# Nanobody mutations at a helix-turn-helix regulator surface

A largely polar protein surface poses a chemical problem: a binder must replace the hydrogen bonds that water supplies while covering scattered nonpolar groups. A nanobody (VHH) was varied against such a site on a helix-turn-helix transcriptional regulator from Candidatus Bathyarchaeota archaeon. All structures and outcomes were computed rather than measured, and real binding may differ.

Target sequence: MEENLKKEIVQHITKNLLDIQILRIINKQPTWGYQIKKQIEAMSGLKIRHGALYPLLQKLENKGLITSQKQQQGKRTRKMYTLTEKEKNT

Starting nanobody: QVQLVETGGGLVQPGGSLRLSCTASGFTDKYAAMTWYRQAPGKQRELVAVIAYSPSKYNYTDSVRGRFTISRDNTKNMVYLQMNSLKPEDTAVYYCNVIKNKSWGQGTQVTVSS

Residues were numbered sequentially along each chain, not by an antibody scheme. They belong to the binder unless marked as the target's.

## CDR2 and neighbouring contacts

Trial 1 introduced V50A/N59L. Both original CDR2 residues rested on target P30 and M80, and N59 also hydrogen-bonded to target Q35 and the target P30 backbone. Predicted affinity turned out much lower. The variant could not be placed reliably, possibly because alanine covered less nonpolar surface and leucine lacked hydrogen-bonding side-chain atoms.

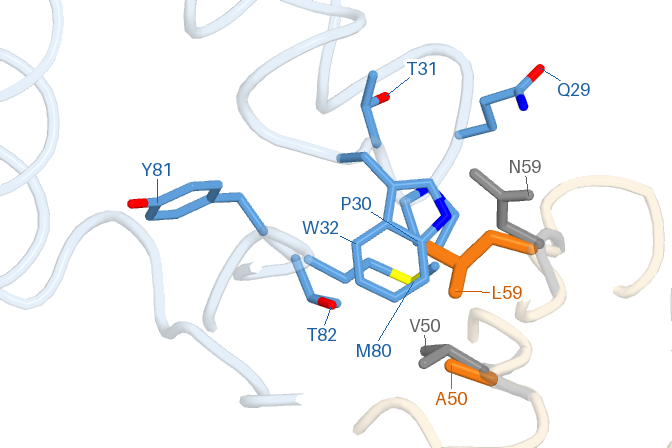
V50A/N59L laid onto the earlier pose near target P30 and M80, with old side chains gray, new ones orange and target residues blue. These views use one predicted model apiece and draw its polar contacts as dashes; a bond that most other predictions lack is treated as absent in the text.

Trial 2, Y58T/K100G, replaced a tyrosine that grazed target Q29 and P30 and a CDR3 lysine lying against target T67. The variant was predicted to lose much of its affinity. No dependable pose emerged; smaller side chains may have left either loop less supported.

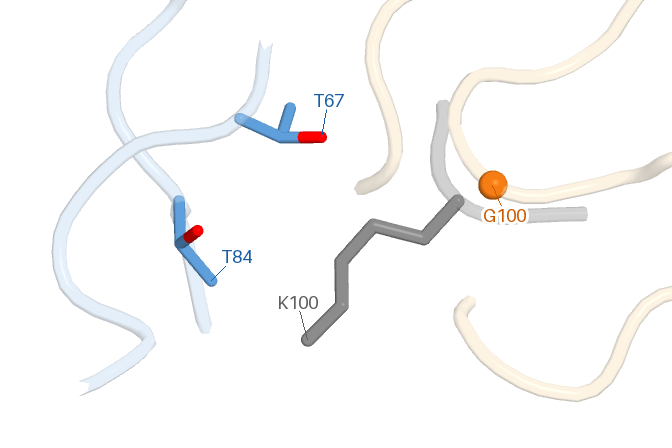
K100G beside target T67 and T84.

Trial 3, Y53F/Y58N, altered two marginal contacts: Y53 with target K88, and Y58 with target Q29 and P30. Computed binding was down against the baseline. Both replacements kept those faint contacts, which left the decline unexplained.

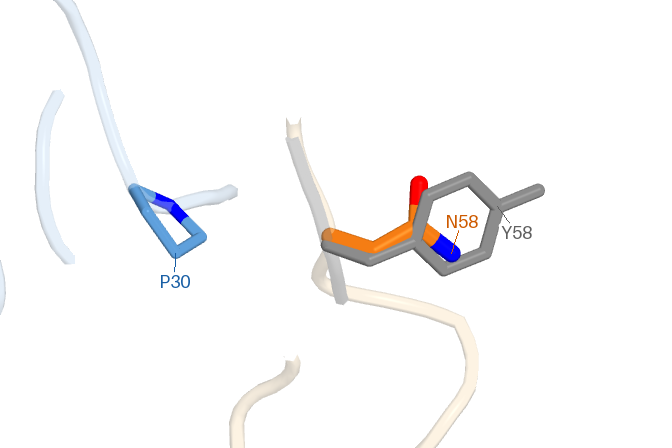
Y58N beside target P30.

Trial 4, Y31F/N59V, changed the CDR1 tyrosine resting on target E85 and the asparagine bonded to target P30 and Q35. Modelled engagement faded sharply. The pose was uncertain, but valine, like leucine, could not have reproduced the amide's hydrogen bonds. Losing the tyrosine hydroxyl may also have mattered.

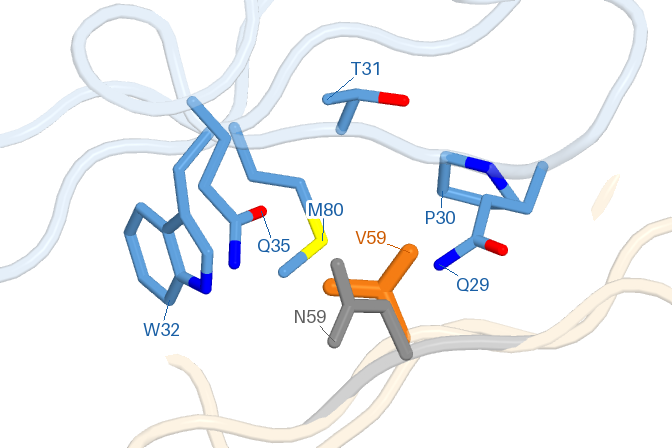
N59V laid onto the earlier pose near target P30, Q35 and M80.

Trial 5, Y58S/K100N, revisited the light contact with target Q29 and P30 and the packing against target T67. With these mutations in the baseline, predicted binding was weakened. No trustworthy pose was available to show what the shorter polar side chains did.

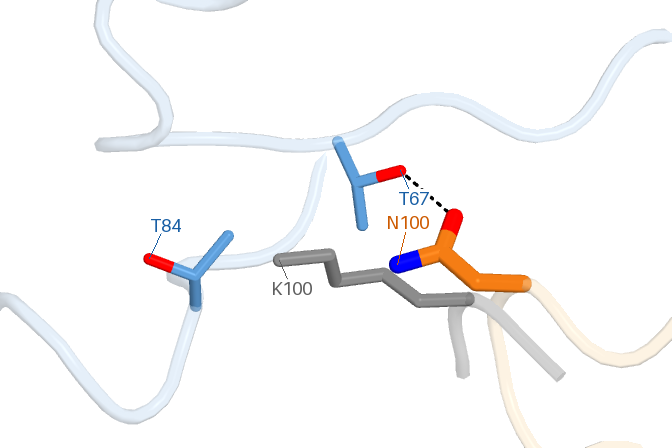
K100N beside target T67 and T84.

Trial 6 introduced V50A/K57T. V50 had covered target P30 and M80, while K57 had bonded to the target N27 backbone and leaned on target K28. The pair was expected to lower affinity greatly. Placement was unreliable; both replacements may have been too short to reach their partners.

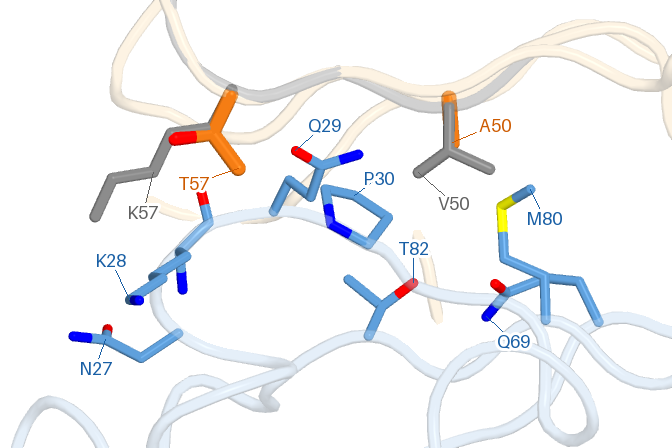
V50A/K57T laid onto the earlier pose near target N27, K28, P30 and M80.

## CDR1 and CDR3

Trial 7, Y31W/I99Y, enlarged Y31, which met target E85, and I99, which met target T67 and T82. Predicted affinity turned out lower. Crowding by the larger rings was one possible cause, although no reliable pose supported it.

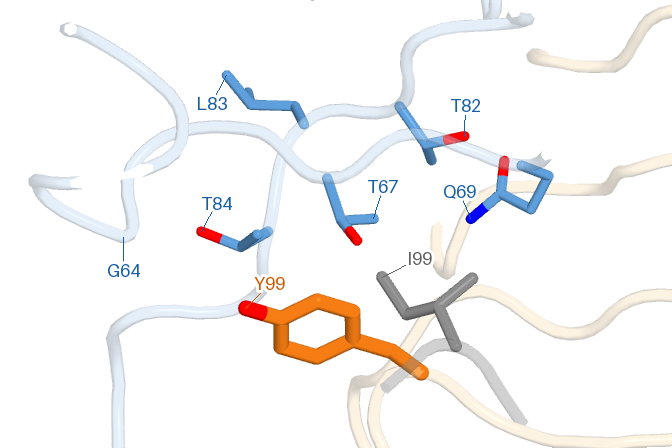
I99Y near target T67, Q69 and T82.

Trial 8, D29E/I99P, changed the same isoleucine and an aspartate pressed against the like-charged target E85. The variant gained predicted affinity and became the baseline. E29 had no stable target contact, and P99 retained only target T67. The L47 backbone bond to target Q71 and the K100 contact with target T67 disappeared. Reduced charge repulsion or a stiffer CDR3 may have outweighed these losses.

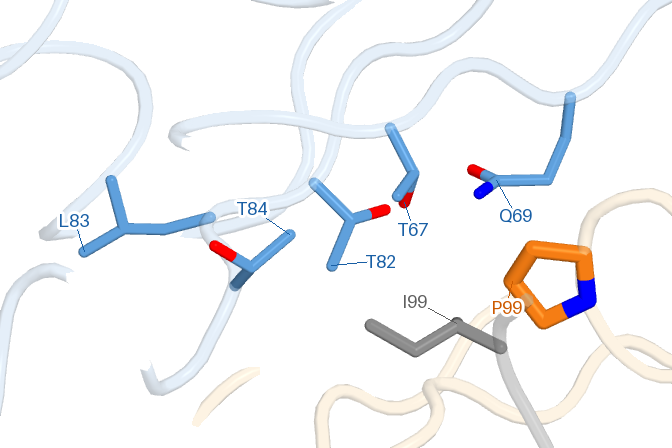
I99P near target T67, Q69 and T82.

## CDR1 and the flanks of CDR2

Trial 9 introduced S54Q/N59Y. S54 had skimmed target E85, while N59 still bonded to the target P30 backbone and contacted target M80. Computed binding was far down against the baseline. The variant had no credible pose, perhaps because an aromatic ring could not fit where the small amide had bonded.

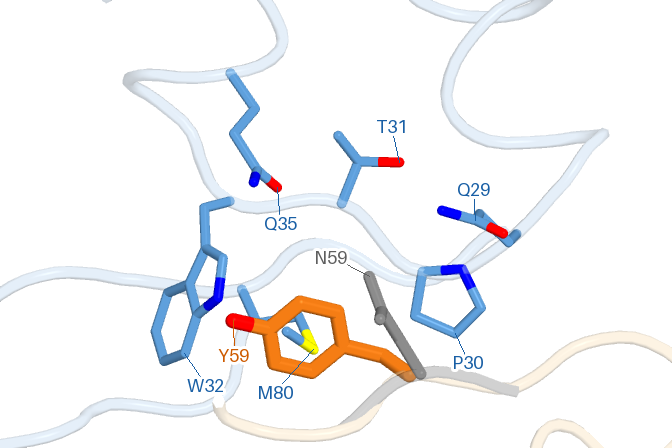
N59Y laid onto the earlier pose near target P30, W32 and M80.

Trial 10, T35G/Y58P, replaced residues in glancing contact, T35 with target Q69 and Y58 with target Q29 and P30. Modelled engagement faded. G35 remained marginal, while P58 formed a backbone hydrogen bond to target Q29, which K57 now also touched. Bonds from L47 to target Q71 and N59 to target Q35 returned. However, K57 lost its bonds to target N27, and Y53 its packing against target E85, suggesting a rearrangement that cost more than it supplied.

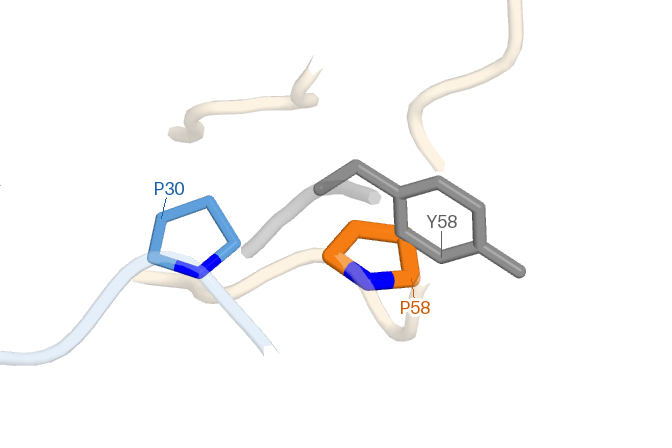
Y58P beside target P30.

Trial 11, A33P/S54N, changed an alanine resting on target T82 and the serine near target E85. Once the pair was introduced, predicted binding improved, and both mutations were carried forward. P33 reached target T67 as well as T82, whereas N54 made no persistent contact. The proline ring plausibly covered more of the threonines while restraining CDR1, although its effect was not isolated.

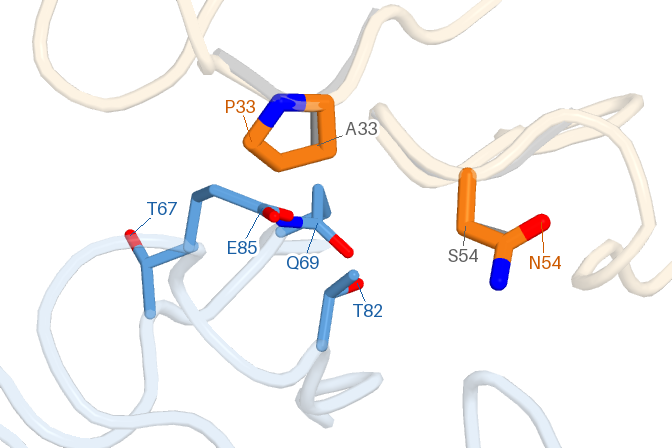
A33P/S54N near target T67, T82 and E85.

Trial 12, E29D/Y53W, reverted E29, which lacked a stable partner, and enlarged Y53, which only brushed target E85. The pair was expected to raise affinity and entered the baseline. W53 lay against target E85 while D29 had no lasting contact, suggesting that the broader indole supplied useful packing. Aspartate was therefore tolerated at position 29 in this setting.

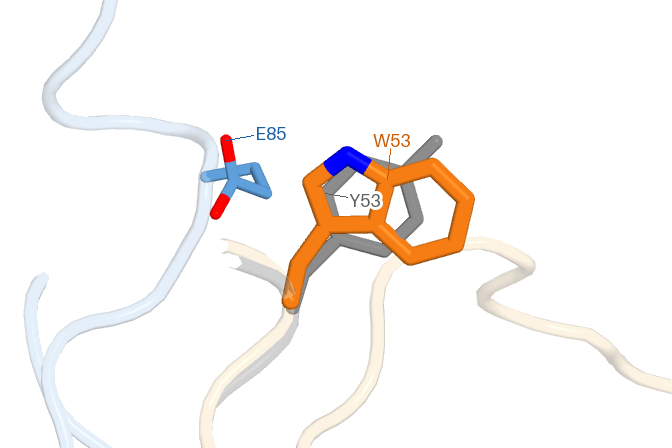
Y53W beside target E85.

Trial 13, P33A/Y58T, removed the proline spanning target T67 and T82 and the tyrosine bordering target Q29 and P30. The variant lost considerable predicted affinity. A33 retained only target T82, and T58 stayed peripheral. Lost proline packing was a plausible cause, but Y58T had also accompanied the large decline in trial 2.

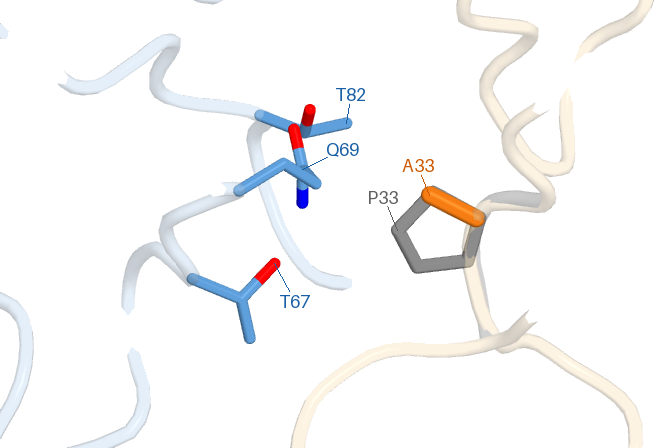
P33A near target T67, Q69 and T82.

## Polar contacts around target N27, P30 and Q69

Trial 14 introduced T35K/K57R. T35 had scarcely met target Q69, and K57 had bonded to the target N27 backbone. Predicted affinity turned out much lower. No reliable pose was found; a long charged side chain at position 35 or the broader guanidinium at 57 may have fitted poorly.

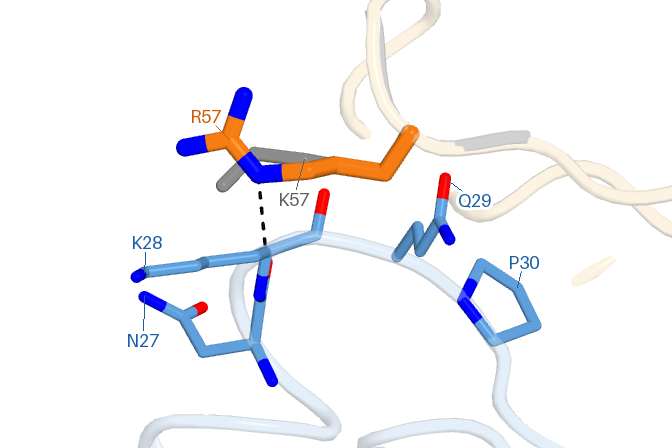
K57R near target N27 and K28.

Trial 15, N59G/P99D, removed the amide at target P30 and M80 and the proline against target T67. Computed binding was far down against the baseline. D99 kept that packing and hydrogen-bonded to target T67 and Q69, while L47 gained contact with target Q69 and K57 a bond to target N27. Yet G59 lost the hydrogen bond and most of its packing, and W53 left target E85. These losses, or greater loop flexibility, probably outweighed the additions.

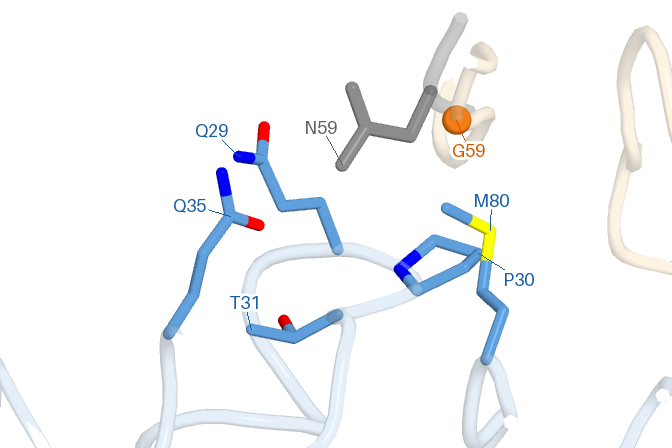
N59G near target P30, Q35 and M80.

Trial 16, T35A/K57M, again changed the threonine near target Q69 and the lysine bonded to the target N27 backbone. Modelled engagement faded. M57 rested against target N27 and K28, and A35, Y37 and V50 all packed against target Q69. The added packing apparently did not compensate for losing the lysine's hydrogen bond or the threonine side chain.

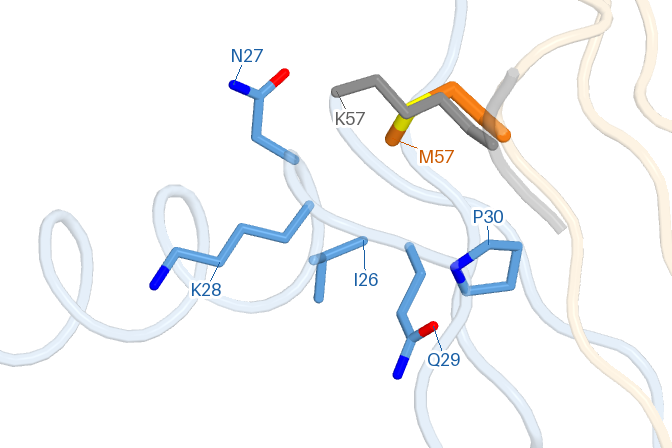
K57M near target N27 and K28.

## The assembled interface

The best design came from trial 12 and differed from the start by A33P/Y53W/S54N/I99P. It was predicted to bind far better than the starting nanobody, with moderate confidence in the modelled interface.

Final nanobody: QVQLVETGGGLVQPGGSLRLSCTASGFTDKYAPMTWYRQAPGKQRELVAVIAWNPSKYNYTDSVRGRFTISRDNTKNMVYLQMNSLKPEDTAVYYCNVPKNKSWGQGTQVTVSS

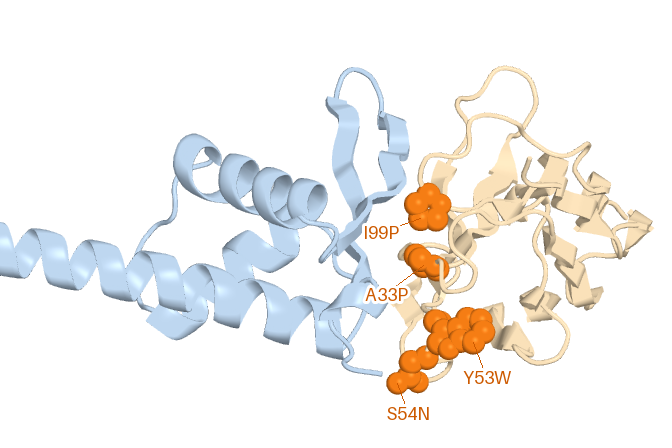
The final complex, with the target pale blue, the binder pale orange and side chains that differ from the start as orange spheres.

Because mutations came in pairs, individual preferences remained inferences. The predictions favored compact prolines at positions 33 and 99 against target T67, with P33 also covering target T82, and aromatic Y31 and W53 against target E85. In CDR2, they favored nonpolar V50 over target P30 and M80, with hydrogen-bond donors K57 and N59 reaching the target backbone at N27 and P30, respectively. Framework contacts, never varied, completed the interface: L47 with target W32, Q71 and M80, and Q44 with target Q72 and G74.

The predictions disfavored every variant that replaced T35, V50, K57, Y58 or N59, even though T35 and Y58 made little direct contact. Overall, they favored adding ring packing around an intact set of CDR2 hydrogen bonds, and avoiding new contacts that came at the expense of those bonds.